# Designing a nanobody against ParE, round by round

The target is plasmid stabilization system protein ParE from Chryseobacterium.

Target sequence: MKKVVWSVKAQKNYRDNLLYLKEFWTKKEIKKFMKAVDTAVVNISQNPYIGSAYEENIHYRKYLIVEQIYLYYRLTEKDEILLASFWNNYQNPEKLKKFLP

Starting nanobody, numbered sequentially rather than by an antibody scheme: EVQLVESGGGLVQPGGSLRLSCAASGFIFSNYAMSWVRQAPGKGLEWIGRIDSGGSTNYNPSLKSLVTISRDNSKNTLYLQMNSLRAEDTATYYCARDILLSGDVPYGDLDFLFYWGQGTTVTVSS

Computed backbone of the complex, before any changes:
């Protein structure tokens, strides 16, 4: 397993996604998101190439957390995993409501 | 699977001291802030404090003088040291994984605590 480092941006993105979900989703759905992130981090730490190459910059890979949110990461020169950001395609509450089943 | 298991509770006399432990597994412990929360019989949840991944602590002002939170990232263990215990400190004590923090989350917001241990009971009685 490789060492995982969270960038300041990724920490902020994760926190912001939780705050946003708290406003619009049930606690069950928030826990599902958190479990998906936990799983993703473990999987990436064991196999850094499990995500897809990010087309705009092939040094980064992306891993789908939930339908609208990707975790972007890369392998550093120290052979560590840098979690770089979460990208959420939804900007308003109605897009987040589509996230609900 | 995130798991948190508290231990170290029991019966202690007023004025005594006790150290609780919380063993964590199923996540990268060193990446997360951790919180302690307690619930006295018949009362609501009371946030005790939080320790971030780098060891910085933030405490409930009403409990600040009574408690010290520490962590050992090499052992995946969170600690709560309690001193000068009183009967009113009788409660079930829970550890909880907090979100990744750099100080932006409001103090004492339990709504961000989604992973909790089963709790360990502390009874302060003569």

Every structure here is a computed model of target and binder, and every binding outcome is a prediction, not a measurement.

## Round 1: Y32K/R97G/L100F/V105I

The starting nanobody, our first incumbent, receives Y32K/R97G/L100F/V105I, and predicted binding is greatly reduced.

In the incumbent, Y32 in CDR1 hydrogen-bonds to target D38, and R97 in CDR3 forms a salt bridge with the same aspartate. Further along CDR3, L100 only grazes target R15, and V105 has no consistent partner. The variant cannot be placed reliably on ParE. Disrupting the pairing with target D38 is a plausible cause, though these simultaneous replacements cannot be judged separately.

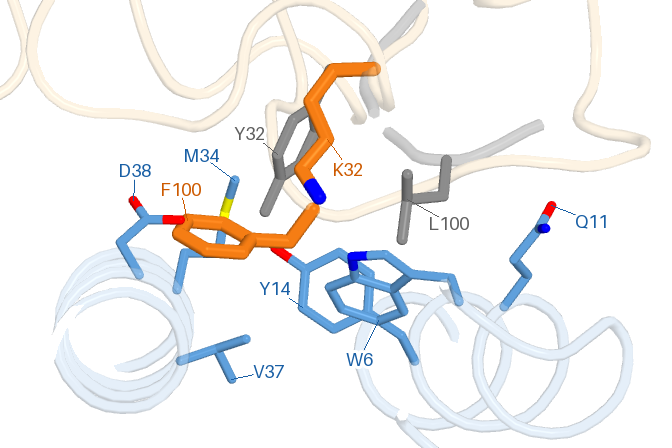
L100F and Y32K laid onto the incumbent's pose, with old side chains in gray, new ones in orange, and target W6, Q11, Y14, M34, V37 and D38 in blue. These views use one predicted model apiece and draw its polar contacts as dashes; a bond that most other predictions lack is treated as absent in the text.

## Round 2: R97I/D111Y

R97I/D111Y, both in CDR3, is expected to hurt binding severely.

Isoleucine cannot reproduce the salt bridge from binder R97 to target D38. Binder D111 lies against target K22 and pairs with its positive charge, which a neutral tyrosine cannot balance. The model finds no convincing complex, perhaps because both charge pairings disappear at once, and the incumbent stays.

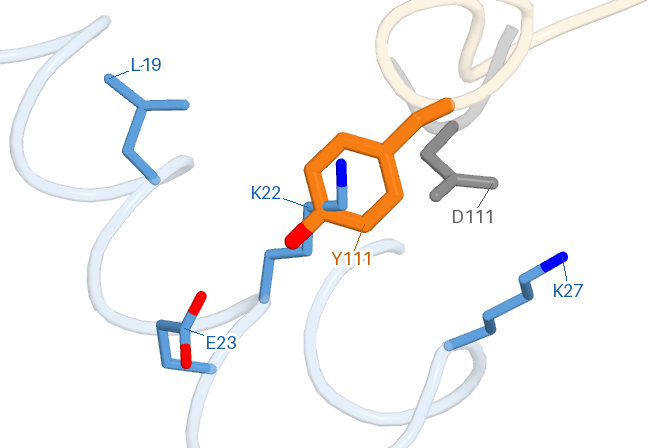
D111Y laid onto the incumbent's pose, near target L19, K22, E23 and K27.

## Round 3: Y32R

With Y32R alone in CDR1, predicted binding is reduced.

The binder's tyrosine hydrogen-bonds to target D38, so arginine might seem a natural way to turn that bond into a salt bridge. Yet the variant has no dependable docking position and is dropped. The site may prefer a rigid aromatic ring with a polar tip to a long, flexible cation, especially as binder R97 already offers D38 a positive charge. That reading also fits the lysine in round 1.

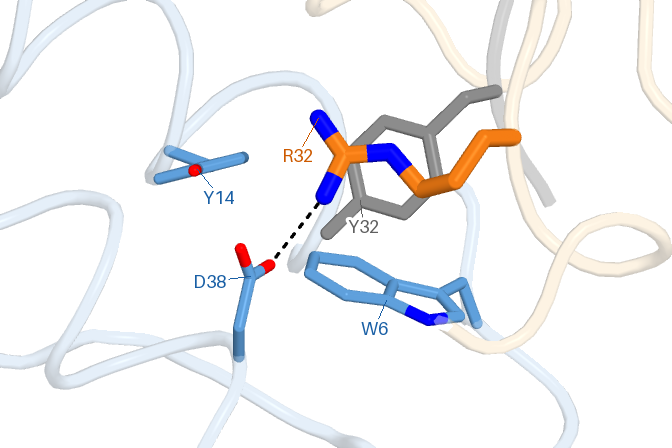
Y32R with target W6, Y14 and D38.

## Round 4: L101F/D104V

The CDR3 pair L101F/D104V leaves predicted binding essentially unchanged.

Where binder L101 only brushes target Q11, phenylalanine rests against both Q11 and W6. Valine at 104 reaches target R15, whereas the aspartate has no regular contact. Elsewhere, binder F112 trades target L19 for I30, while binder I28 and N31 lose their packing against target V4 and W6, respectively. Gains and losses appear to cancel, and neither replacement is kept.

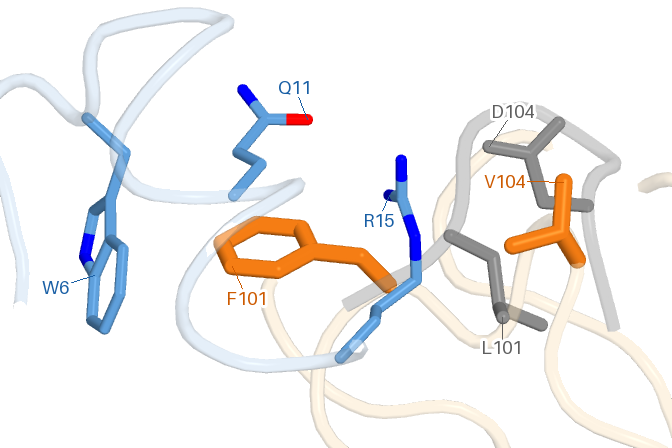
L101F and D104V beside target W6, Q11 and R15.

## Round 5: I99V/F112I

I99V/F112I shrinks two hydrophobic CDR3 side chains, with no appreciable effect on predicted binding.

Valine at 99 still meets target L18, as the isoleucine does. At 112, the phenylalanine lies against target L19 and K22, but its replacement only skims K22. This suggests that the ring's packing is not essential here. The incumbent is retained.

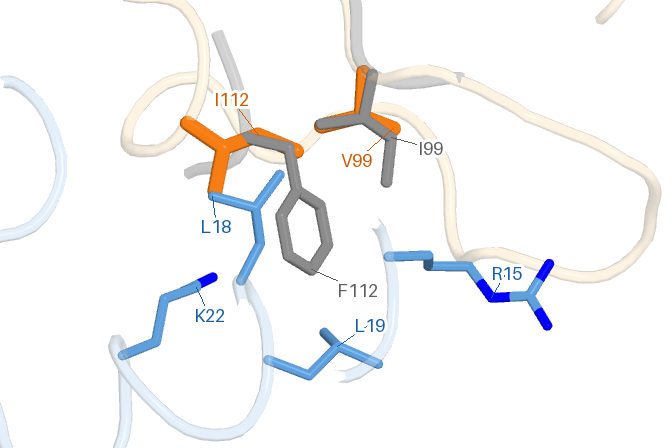
I99V and F112I with target R15, L18, L19 and K22.

## Round 6: S56T

After S56T in CDR2, predicted binding is about the same.

Neither serine nor threonine at this position holds a contact with ParE, so the extra methyl group presumably has nothing to act on. The replacement is set aside.

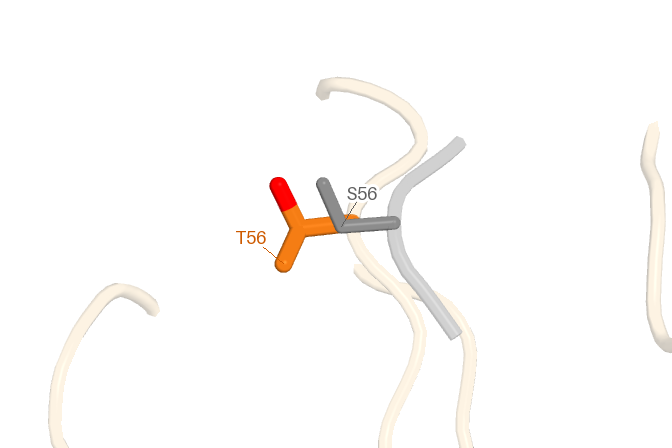
S56T, with no target residue near enough to draw.

## Round 7: N31V/R97Y/F114W/Y115W

Predicted binding falls sharply with N31V/R97Y/F114W/Y115W.

All of these binder positions engage ParE in the incumbent. N31 touches and hydrogen-bonds to target W6, R97 pairs with target D38, and F114 sits against target K27, I30 and M34. Y115 lies along target K31 and M34, with hydrogen bonds to D38 and the backbone of K35.

Valine removes a polar side chain, tyrosine removes a charge, and the tryptophans demand more room against the target helix. Any of these could contribute, and the variant yields no trustworthy arrangement to inspect. It is discarded.

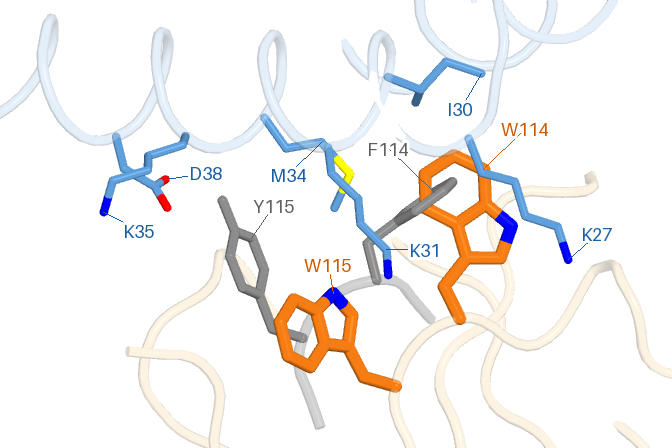
F114W and Y115W with target K27, I30, K31, M34, K35 and D38.

## Round 8: S102D

S102D in CDR3 is expected neither to help nor to hurt.

The binder's serine sits at the fringe of target R15, where an aspartate could in principle form a salt bridge. In the model it makes only glancing contact with target Q11 and R15. Meanwhile, binder Y115 loses its hydrogen bonds to target D38 and the K35 backbone, with no evident net cost. The incumbent stands.

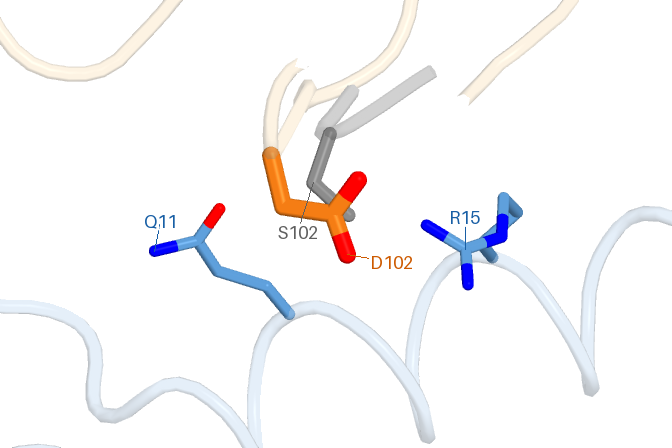
S102D near target Q11 and R15.

## Round 9: R97H/D104S/D109T/D111K

Replacing four charged CDR3 residues through R97H/D104S/D109T/D111K greatly reduces predicted binding.

Histidine, usually neutral, is a poor substitute for arginine opposite target D38. Binder D109 and D111 both form salt bridges with target K22, and here one becomes neutral while the other takes on a potentially repulsive positive charge. Binder D104 has no lasting contact to lose. The variant finds no reliable fit and is rejected. Lost charge complementarity is a likely explanation, though no single replacement can be blamed.

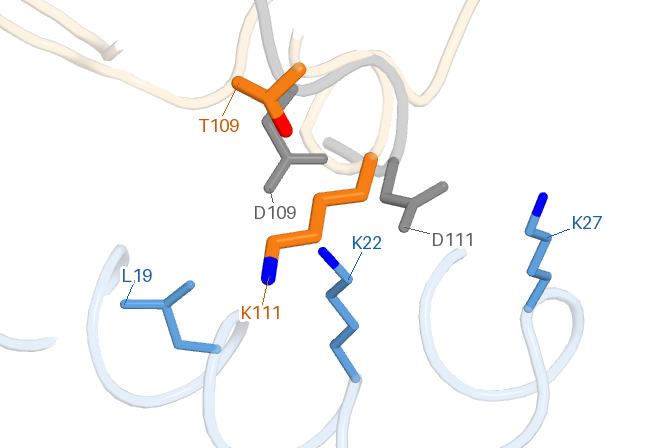
D111K and D109T laid onto the incumbent's pose, near target L19, K22 and K27.

## Round 10: N31S/F114Y

N31S/F114Y improves predicted binding, and the variant becomes the incumbent.

In CDR1, N31 packs against and hydrogen-bonds to target W6, while the smaller serine only brushes V4 and W6. In CDR3, tyrosine at 114 keeps an aromatic ring against the hydrophobic target residues I30 and M34 but no longer leans on K27. Binder I28 gains contact with target V41, and binder Y115 gives up its hydrogen bonds to target D38 and the K35 backbone.

CDR1 may be settling into a better position, but the contacts do not clearly explain the gain, and neither replacement can claim it alone.

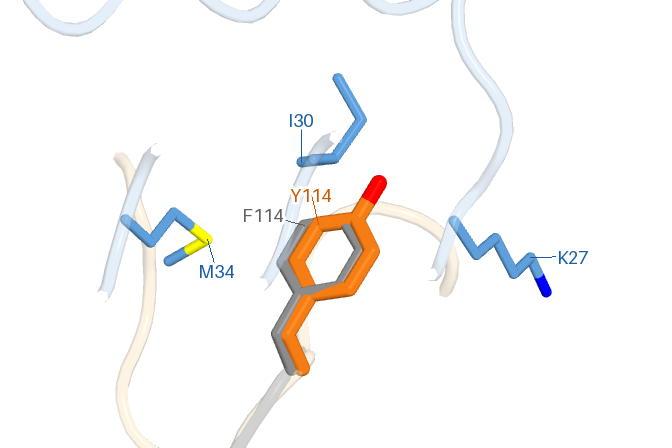
F114Y with target K27, I30 and M34.

## Round 11: S31N/G54D/P106V/Y114F

S31N/G54D/P106V/Y114F is expected to hurt binding.

This undoes round 10 and alters binder positions 54 in CDR2 and 106 in CDR3, neither of which engages ParE steadily before or after. The restored N31 rests against target W6, and F114 meets the same target I30 and M34 as the tyrosine. The result fits a preference for the S31 and Y114 pair, although replacing a glycine and a proline could also alter loop shape. The incumbent holds.

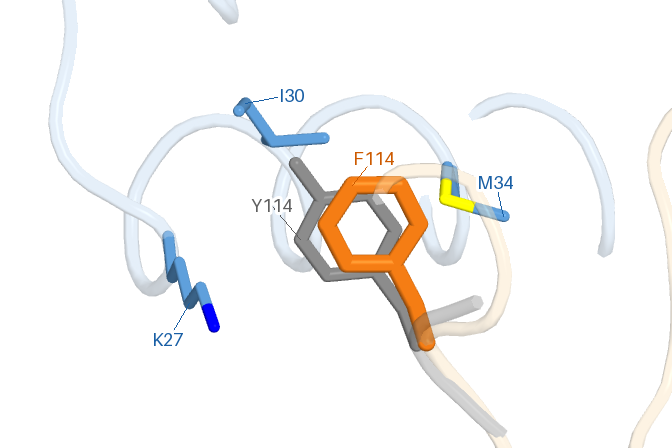
Y114F beside target K27, I30 and M34.

## Round 12: I28L/S53F/I99E/S102G

With I28L/S53F/I99E/S102G, spread across all three CDRs, predicted binding is improved.

Binder S53 has no stable partner, but phenylalanine reaches from CDR2 to target W6 and Q11, offering them a broad, flat surface. Glutamate at 99 keeps the isoleucine's contact with target L18, extends to M34 and hydrogen-bonds to Y14. That mixed site plausibly suits a side chain with a nonpolar stem and a polar end.

Leucine at 28 preserves the packing against target V4 and V41, and position 102 still only grazes target Q11. Elsewhere, binder S31 gains a hydrogen bond to the backbone of target V4, while binder Y115 loses contact with target K31. F53 and E99 show the clearest new interactions, but the gain belongs to the whole set, which is carried forward.

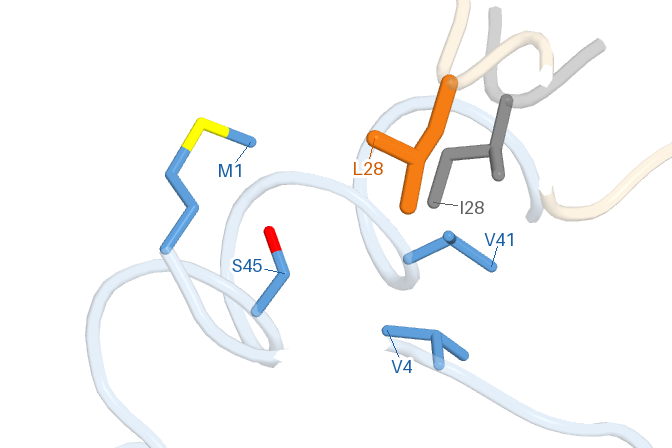
I28L with target M1, V4, V41 and S45.

## Round 13: S31N/F53S/E99L/Y114F

S31N/F53S/E99L/Y114F brings a large reduction in predicted binding.

In the incumbent, S31 hydrogen-bonds to the backbone of target V4 and, through its own backbone, to target W6. A larger asparagine might disturb that fit. Serine at 53 removes the ring lying against target W6 and Q11, leucine at 99 cannot hydrogen-bond to target Y14, and position 114 loses the hydroxyl from its ring beside target I30 and M34. No well-defined complex emerges, so these remain candidate explanations. Nothing is adopted.

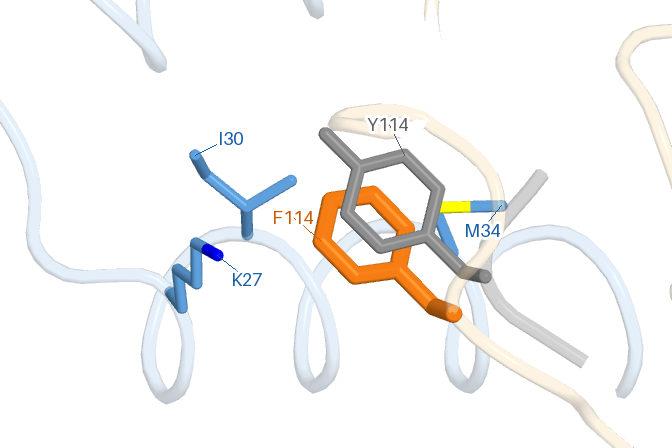
Y114F near target K27, I30 and M34.

## Round 14: R97Y

On its own, R97Y is expected to hurt binding badly.

Earlier replacements of binder R97 all come with other changes, but this one isolates the position. Tyrosine is large and can hydrogen-bond, yet it lacks the positive charge that pairs with target D38, and the model no longer settles on a credible placement. Variants carrying glycine, isoleucine or histidine here fare similarly, which supports the inference that the salt bridge anchors the interface. R97 stays.

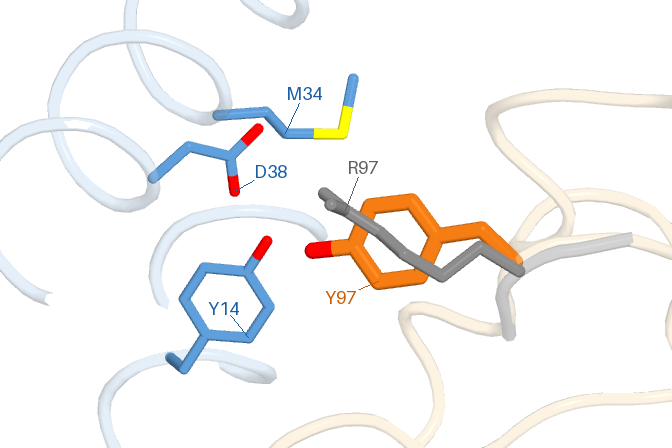
R97Y laid onto the incumbent's pose, with target Y14, M34 and D38.

## Round 15: L100W

The single CDR3 replacement L100W is expected to help binding, and it joins the incumbent.

By now, binder L100 lies against target R15. Tryptophan keeps that contact, and the binder backbone at both W100 and G102 gains hydrogen bonds to the same arginine. A broad indole ring is a good partner for arginine and may hold R15 and the loop in a geometry that permits those bonds. The phenylalanine in round 1 is no fair test of an aromatic here, because that variant also lacks Y32 and R97.

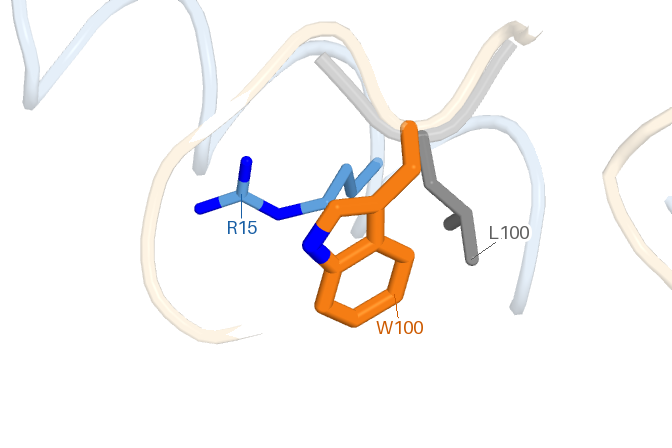
L100W beside target R15.

## Round 16: N58D

N58D in CDR2 leaves predicted binding effectively unchanged.

Neither the asparagine nor the similarly shaped aspartate maintains contact with ParE, so the added charge has no apparent partner. The replacement is not kept.

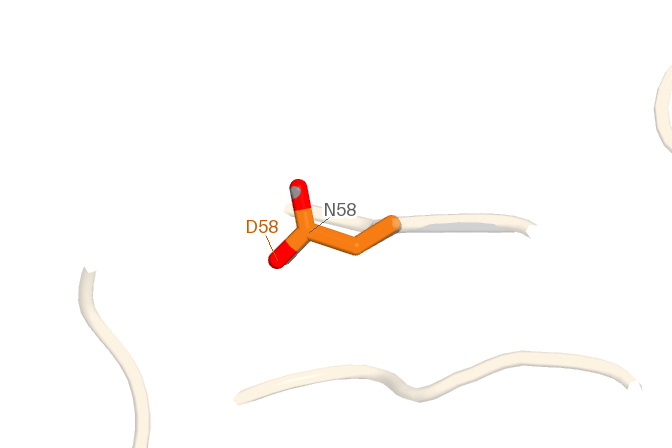
N58D, with no target residue close enough to show.

## The resulting design

The best design overall comes from round 15 and carries I28L/N31S/S53F/I99E/L100W/S102G/F114Y. Its predicted binding is greatly improved over the start, though confidence in the modeled interface is only moderate.

Final sequence: EVQLVESGGGLVQPGGSLRLSCAASGFLFSSYAMSWVRQAPGKGLEWIGRIDFGGSTNYNPSLKSLVTISRDNSKNTLYLQMNSLRAEDTATYYCARDEWLGGDVPYGDLDFLYYWGQGTTVTVSS

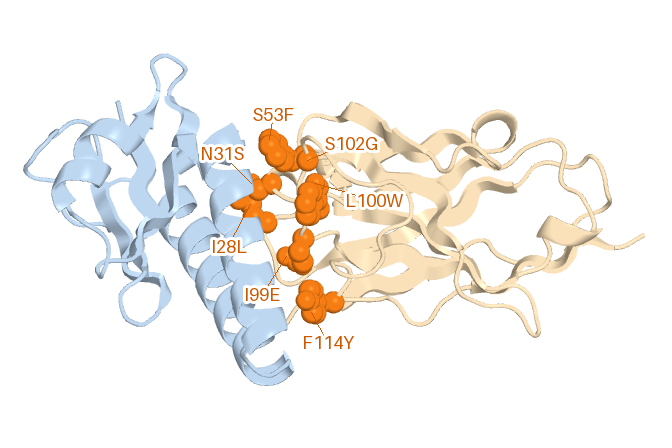
The whole final complex, with the target in pale blue, the binder in pale orange and side chains that differ from the start as orange spheres.

## What ParE wants from a binder

The predictions most clearly favor arginine at binder position 97 and tyrosine at 32, both engaging target D38. They also favor tryptophan over leucine at 100, where the ring and nearby backbone meet target R15. Each of these preferences is supported by a single replacement.

Other preferences rest on grouped replacements and modeled contacts. Around target V4, W6, Q11 and V41, the favored binder has leucines at 28 and 101, a small serine at 31 and an aromatic ring at 53. Glutamate at 99 supplies a hydrogen-bond acceptor for target Y14. Tyrosines at 114 and 115 cover target M34, with 114 also reaching I30, and aspartate at 111 complements target K22. Binder position 112, beside target L18 and L19, appears to tolerate a smaller hydrophobic residue, at least in the starting design.

The predictions argue against removing R97 or putting a cation at 32 and, less directly, against stripping the acidic residues that face target K22. Conservative changes at binder positions 56 and 58, which make no steady contact, offer no expected benefit. Nor is placing an opposite charge near a target residue enough: the favored side chains appear to suit their sites in shape as well as chemistry.